A three-helix minibinder against a Bacteroides FPG-type domain-containing protein

The binder covers a largely helical surface of its target, an FPG-type domain-containing protein from Bacteroides, shown here as what may be a single domain. A patch of aliphatic side chains and a tyrosine meets the binder's second helix, with basic residues along one edge. All structures are models, and any gain or loss of binding is judged by computation rather than measured.

Target sequence: MSTVQIYDLYAQKIADITNVPYPYIVILRDKNLLNLKEARDKLIRHDYWKLVKTNKFTHNQILENLAGIYDVNKRQILYAIKFKPKRTYYCQQCGSQLSKIKFIRNNGICDRCISNQIKL

Starting binder: SRRETKRFMRNAFRTPAELAAFRDALERLFDFFAADGDGDLPIIMTLQSYLDIVAEIERDRAAQ

Computed backbone of the complex, before any changes:
């Protein structure tokens, strides 16, 4: 499968999951921003937990299914789903813990600190 | 470069609604890729950089 065909597959899956219009994902591709390995591994993690939540498949059945879909071996699937994590987001002014969404939307500042900044 | 990216965004998203739609798309993609935690991955850092540029354009337009 060509690099373009692989990218289109991953971009289509990402668009479906995120509800981002496909043309915006194409912009990221054209700016060389979507790393194929990062996209693949993130899609693998998403698909794995989705299949686990169905309660229809054993762990090994899921591994074999995803290895076939993404054309990788089971070790690569295991690496993707065991990818460790955690980045905690903190207010840049007071150090309070934030959700990722709040950090992005408030430009790194918690609601209390925003309330104390009179917007000019 | 950052300057070229900013010029591209200004030209591609001329109305507040168009730019806001692009910001929303970037935020959704950031949430998708960053959900597992590590903020140092290239795609996450680039998405954050793009969100910063959108914010600059929004501020520039509000001031003009």
């Amino acid at each position: 499968m060509s690099t373009v065909q692989i990218y289109d597959l991953y971009a289509q899956k990402i668009a479906d999951i995120t509800n981002v219009p496909y043309p915006y994902i194409v912009i990221l591709r054209d700016k060389n921003l979507l790393n194929l390995k990062e996209a693949r591994d993130k899609l693998i993690r998403h698909d794995y937990w989705k299949l686990v939540k169905t309660n229809k498949f054993t762990h090994n059945q899921i591994l074999e299914n995803l290895a076939g879909i993404y054309d990788v071996n089971k070790r690569q699937i295991l690496y993707a789903i065991k990818f460790k994590p955690k980045r905690t987001y903190y207010c840049q002014q007071c150090g309070s813990q934030l959700s990722k969404i709040k950090f992005i939307r408030n430009n790194g500042i918690c609601d209390r600190c925003i309330s104390n900044q009179i917007k000019l | 470069s950052r300057r070229e990216t900013k010029r591209f965004m200004r030209n591609a998203f001329r109305t507040p609604a168009e730019l806001a739609a692009f910001r929303d798309a970037l935020e959704r993609l950031f949430d998708f890729f960053a959900a597992d935690g590590d903020g140092d991955l290239p795609i996450i850092m680039t998405l954050q950089s793009y969100l910063d540029i959108v914010a600059e354009i929004e501020r520039d337009r509000a001031a003009q």

Initially, binder Phe32 and Phe33 lie against target Ile14 and its neighbors, Leu29 meets target Val20 and Ile25, and Asp36 forms salt bridges with target Lys42 and Arg45. Every substitution is in the binder, and each variant is built on and compared with the best design so far.

(1) The predicted outcome of p.Leu29Pro with p.Phe30Val is a large loss of target engagement. No reliable pose emerges. Binder Leu29 normally rests on target Val20 and Ile25, whereas Phe30 has no consistent partner. Proline lacks a backbone amide hydrogen and may disrupt the second helix, although valine, also a poor helix former, could contribute.

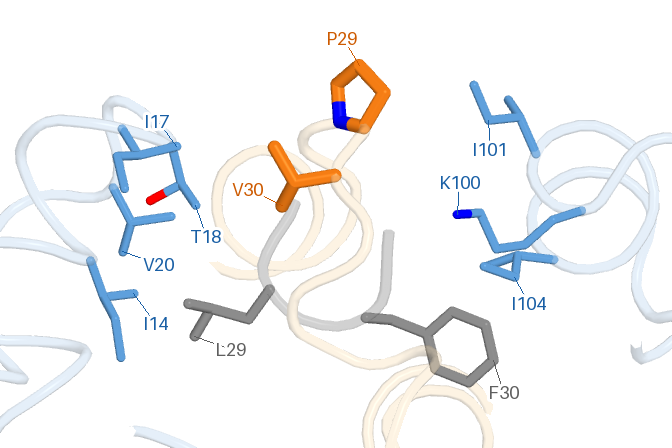
The p.Leu29Pro and p.Phe30Val variant is laid onto the earlier pose, with old side chains gray, new ones orange and target residues, including Ile14, Thr18, Val20 and Ile104, blue. The close-ups each come from a single predicted structure, whose polar contacts are dashed; the text counts only contacts that most of the models share.

(2) For binding, p.Ala21Val with p.Ala35Leu is predicted to be detrimental. Valine turns a glancing contact with target Tyr24 into packing, while leucine, like the alanine before it, only grazes target Lys42. The binder shifts, separating its Phe32 from target Ile14 and its Thr46 from target Leu33. The added bulk may unsettle the wider fit.

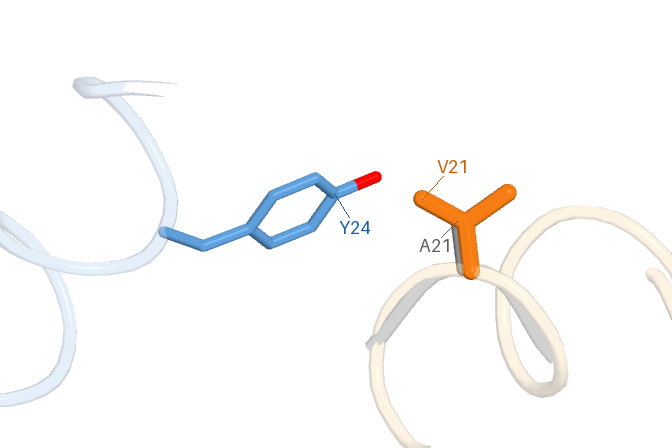
Substitution p.Ala21Val is shown beside target Tyr24, with the old binder laid onto the new pose.

(3) The variant carrying p.Arg28Tyr and p.Gly37Gln is predicted to bind less strongly. Tyrosine preserves the arginine's contact with target Val20 but not its hydrogen bond to the backbone of target Asn19. Binder position 37 remains peripheral and may lose useful loop flexibility. Binder Phe22 and Leu26 gain packing on target Leu28, while Phe32 leaves target Ile14.

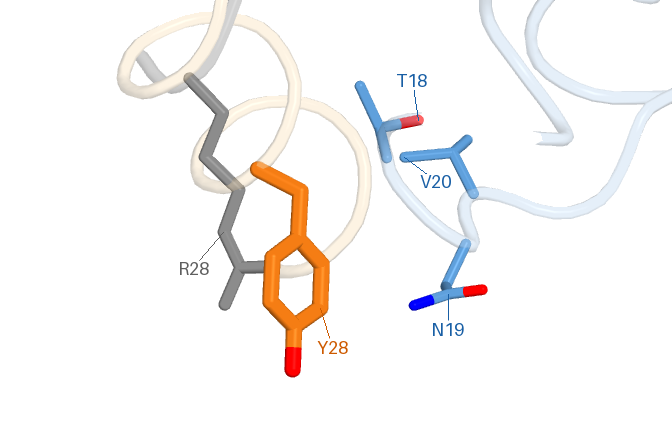
Substitution p.Arg28Tyr is shown with target Thr18, Asn19 and Val20.

(4) With p.Phe8Tyr, p.Ala34Gln, p.Asp36Phe and p.Pro42Met, the computed binding outlook is strongly negative. Tyr8 keeps the contacts with target Ile27 and Lys31, Gln34 finds no partner, and Met42 only brushes target Glu38, on which proline rested. Phe36 lies against target Asp41 and Lys42 but cannot reproduce the salt bridges to target Lys42 and Arg45. Removing the acid from this basic edge is a plausible cause, though it is not tested alone.

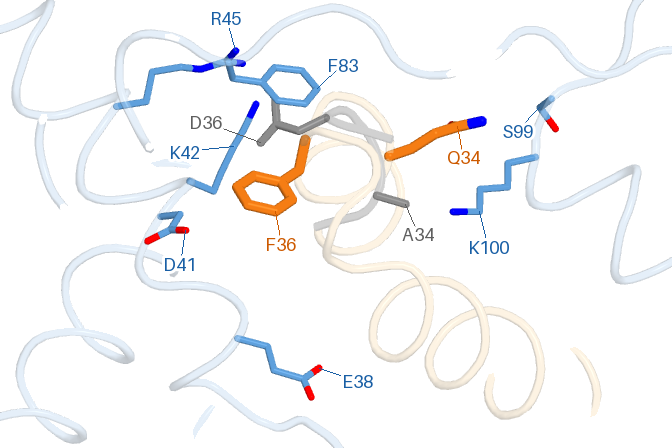
Substitutions p.Asp36Phe and p.Ala34Gln are shown with target residues including Glu38, Asp41, Lys42 and Arg45.

(5) Together, p.Leu29Arg and p.Asp38Arg sharply lower the predicted affinity. The binder has no dependable placement. One arginine replaces the leucine facing hydrophobic target Val20 and Ile25; the other reverses a charge beside target Phe83, near the basic edge. Either could be costly, but both replacements of Leu29 accompany a lost pose, suggesting that this site needs a nonpolar, helix-compatible residue.

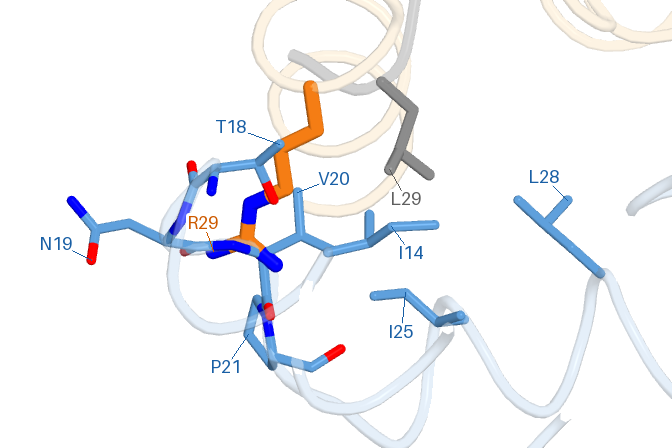
The p.Leu29Arg substitution is laid onto the earlier pose, near target Ile14, Thr18, Val20, Ile25 and Leu28.

(6) The expected result of p.Ala25Lys with p.Phe30Trp is a loss of binding. Lysine retains the alanine's contacts with target Val20 and Tyr24 and adds target Pro21, while tryptophan reaches target Ser99. These gains do not explain the decline, although a charged side chain may be ill suited to the nonpolar surface facing binder position 25.

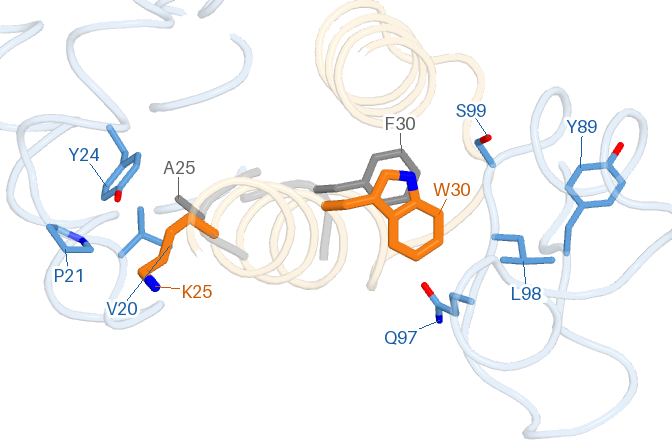
Substitutions p.Ala25Lys and p.Phe30Trp are shown with target residues including Val20, Pro21, Tyr24 and Ser99.

(7) For modelled binding, p.Leu26Met with p.Pro42Asp is unfavorable. Binder position 26 trades a marginal contact with target Leu28 for packing on target Tyr24. Position 42 leaves target Glu38, possibly through repulsion between the acids. In the shifted pose, the binder's loop gains contacts with target Arg87, Tyr89 and Lys100, but its Phe8 loses target Ile27.

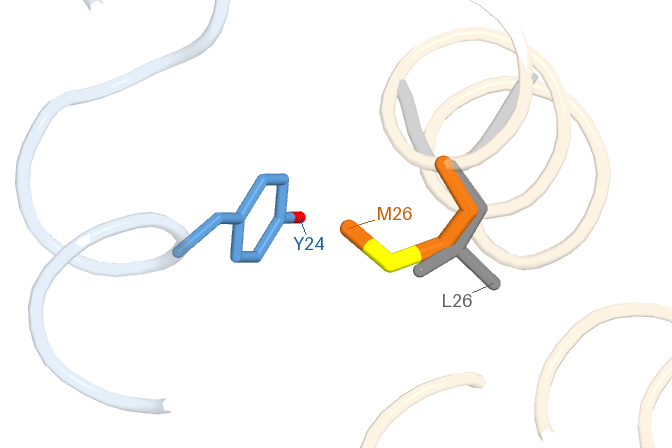
Substitution p.Leu26Met is shown beside target Tyr24, with the old binder laid onto the new pose.

(8) The p.Ala25Leu and p.Leu51Arg variant is expected to bind far less strongly. It cannot be placed with confidence. Leucine may be too large for the space that alanine occupies against target Val20 and Tyr24. Binder Leu51 has no regular target contact, but a charge there could disturb the binder's own helical packing.

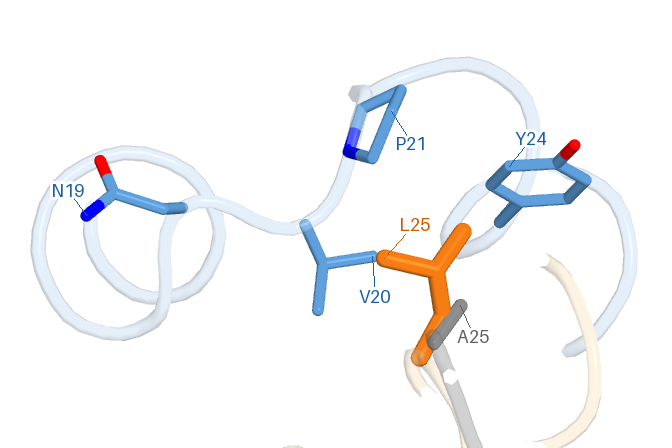
The p.Ala25Leu substitution is laid onto the earlier pose, near target Asn19, Val20, Pro21 and Tyr24.

(9) With p.Phe13Tyr, p.Arg28Lys, p.Gly39Lys and p.Pro42Lys, the computed binding outlook is positive. Tyr13 still meets target Tyr24, and Lys28 keeps target Val20 while giving up the bond to target Asn19, which therefore appears dispensable. The binder's new Lys42 has no steady partner. Lys39, unlike the glycine, reaches target Arg45 and Phe83 and hydrogen-bonds to the latter's backbone. The pose shifts, and binder Asp40 forms salt bridges with target Lys42 and Arg45. Firmer anchoring of the loop may explain the gain, and all four substitutions are carried forward.

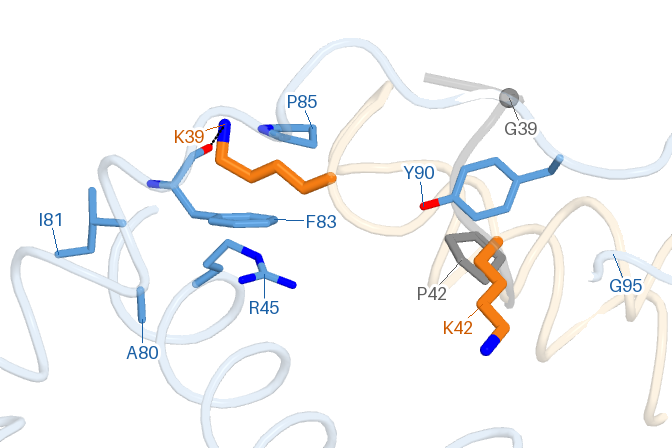
Substitutions p.Gly39Lys and p.Pro42Lys are shown with target residues including Arg45, Phe83 and Pro85, with the old binder laid onto the new pose.

(10) Introducing p.Ala25Val and p.Tyr50Ala raises the predicted affinity. Valine keeps target Tyr24 and recovers target Val20, which alanine had lost in the preceding shift. A compact nonpolar group may fit here better than the longer lysine or leucine. Ala50 surrenders the tyrosine's contact with target Leu33. Binder Leu29 gains target Thr18, while Asp40 loses its salt bridge to target Lys42 and Phe32 leaves target Ile14, so that last contact is apparently not essential. Both substitutions are retained.

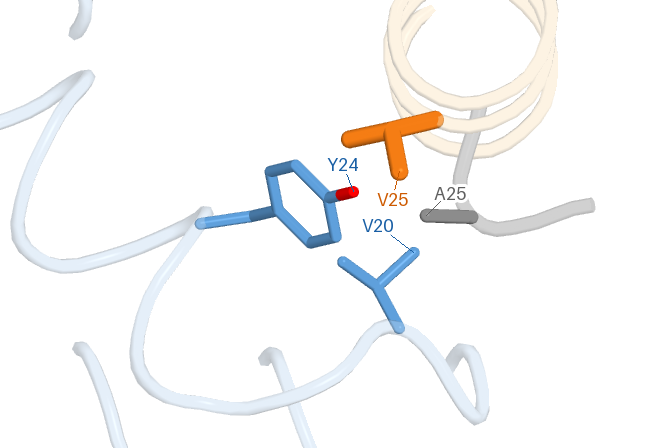
Substitution p.Ala25Val is shown with target Val20 and Tyr24.

(11) The predicted consequence of p.Tyr13Arg with p.Phe30Val is weaker engagement. Arginine abandons the ring's packing on target Tyr24, and binder position 30 has no consistent contact before or after. Binder Leu41 and Leu47 gain target Tyr90 and Leu34, respectively. The lost aromatic contact or valine's poor helix propensity may outweigh these additions.

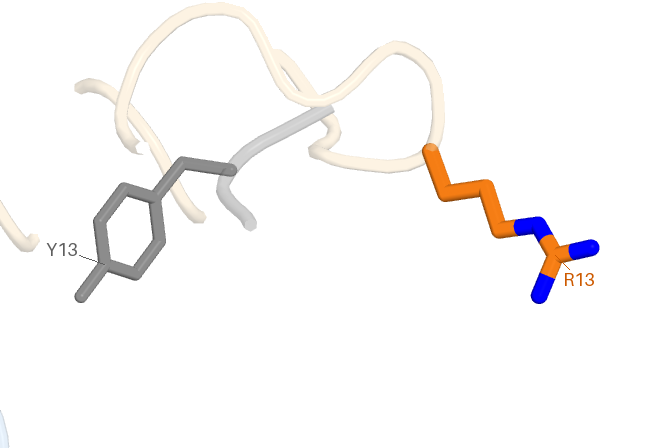
Substitution p.Tyr13Arg is shown with the old binder laid onto the new pose and no target residue close enough to draw.

(12) For binding, p.Lys42Pro with p.Asp52Asn is predicted to be beneficial. In the best design so far, binder Lys42 has settled against target Asn35 and Glu38, with a backbone hydrogen bond to the latter. The restored proline only skims target Glu38, but may stabilize the start of the third helix. Asn52 hydrogen-bonds to the backbone of target Arg105, whereas aspartate had no partner; its amide can donate a bond that a carboxylate cannot. Both substitutions are kept, although binder Tyr13 loses target Tyr24.

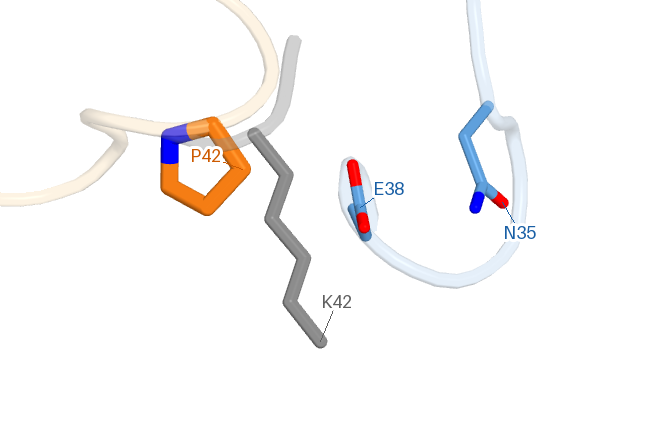
Substitution p.Lys42Pro is shown with target Asn35 and Glu38.

(13) The p.Asp38Ser and p.Lys39Glu variant is predicted to bind more weakly. By now, binder Asp38 forms a salt bridge and a backbone hydrogen bond with target Arg87, bonds to target Tyr89 and touches target Lys100. Lys39 lies along target Arg45, Phe83 and Pro85. Both replacements make only fleeting contacts, and the pose shifts. Glutamate removes a like-charge pairing with target Arg45, but this seemingly cannot offset the lost network.

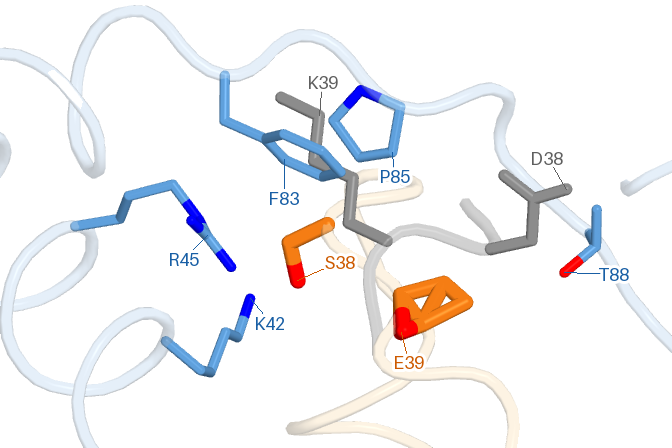
Substitutions p.Asp38Ser and p.Lys39Glu are shown with target Lys42, Arg45, Phe83, Pro85 and Thr88, with the old binder laid onto the new pose.

(14) With p.Phe22Arg and p.Ile44Leu, the computed binding outlook is markedly negative. Leu44 preserves contact with target Ile104, while Arg22 keeps target Tyr24 but loses target Leu28. The binder moves, and although its Phe32 and Phe33 gain contacts, Thr5 and Phe8 in the first helix detach from target Leu33, Ile27 and Lys31. A charge replacing a ring on this hydrophobic patch is the likelier cause.

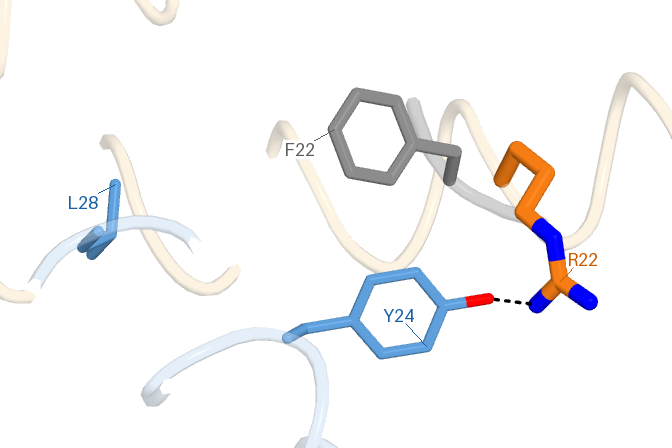
Substitution p.Phe22Arg is shown with target Tyr24 and Leu28.

(15) Combining p.Phe22Arg with p.Phe33Gln greatly lowers the predicted affinity. No trustworthy pose remains. Besides the ring facing target Tyr24 and Leu28, the binder loses the one nestled among target Ile14, Leu34, Ala39 and Lys42. Polar glutamine probably fills that pocket poorly, though its cost cannot be separated from the arginine's.

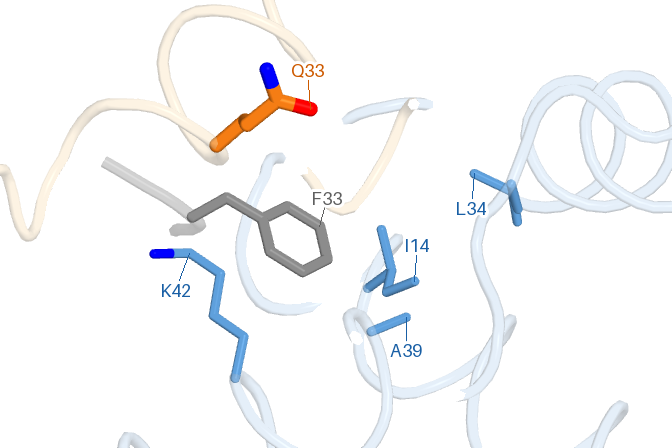
Substitution p.Phe33Gln is shown with target Ile14, Leu34, Ala39 and Lys42.

(16) The modelled outcome of p.Phe32Leu with p.Asn52Tyr is a large loss of engagement. Leucine retains target Thr18 and Leu43 but loses target Ile17, Lys42 and His46, along with the backbone hydrogen bond to target Lys42. Tyr52 forfeits the bond to target Arg105. The pose shifts, and binder Asp38 loses its hydrogen bonds to target Arg87 and Tyr89. Hydrophobicity alone may be insufficient at binder position 32, where a ring spans more surface.

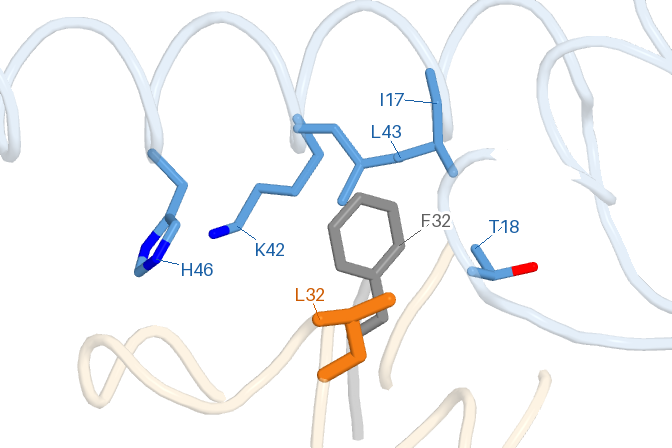
Substitution p.Phe32Leu is shown with target Ile17, Thr18, Lys42, Leu43 and His46.

The best design overall is variant 12, which has a confidently modelled interface and is predicted to bind far better than the starting binder. It carries p.Phe13Tyr, p.Ala25Val, p.Arg28Lys, p.Gly39Lys, p.Tyr50Ala and p.Asp52Asn.

Final binder: SRRETKRFMRNAYRTPAELAAFRDVLEKLFDFFAADGDKDLPIIMTLQSALNIVAEIERDRAAQ

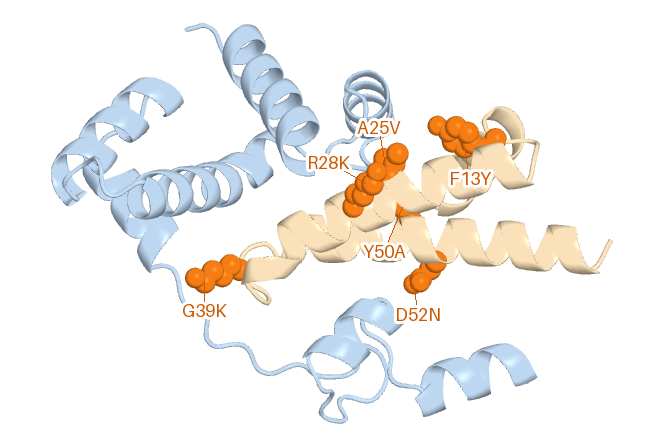
The final complex shows the target in pale blue and the binder in pale orange, with side chains that differ from the start as orange spheres.

Because substitutions were always combined, preferences at single positions remain inferences. The predictions favor a hydrophobic second helix: aromatic rings at binder positions 22, 32 and 33, leucine at 29, and a compact nonpolar residue at 25, together covering the target from Ile14 to His46. Binder Phe8 extends this patch to target Ile27, while Phe30, Leu41, Ile44 and Met45 gather around target Ile104.

At the basic edge, the models favor aspartates at binder positions 36, 38 and 40, facing target Lys42, Arg45 and Arg87. They also favor side chains that reach the target's backbone, namely binder Lys39 at target Phe83 and binder Asn52 at target Arg105. They disfavor charged or polar residues in the hydrophobic patch, proline within the second helix, long side chains at position 25, a smaller residue at 32, and removal of the acids at 36 and 38.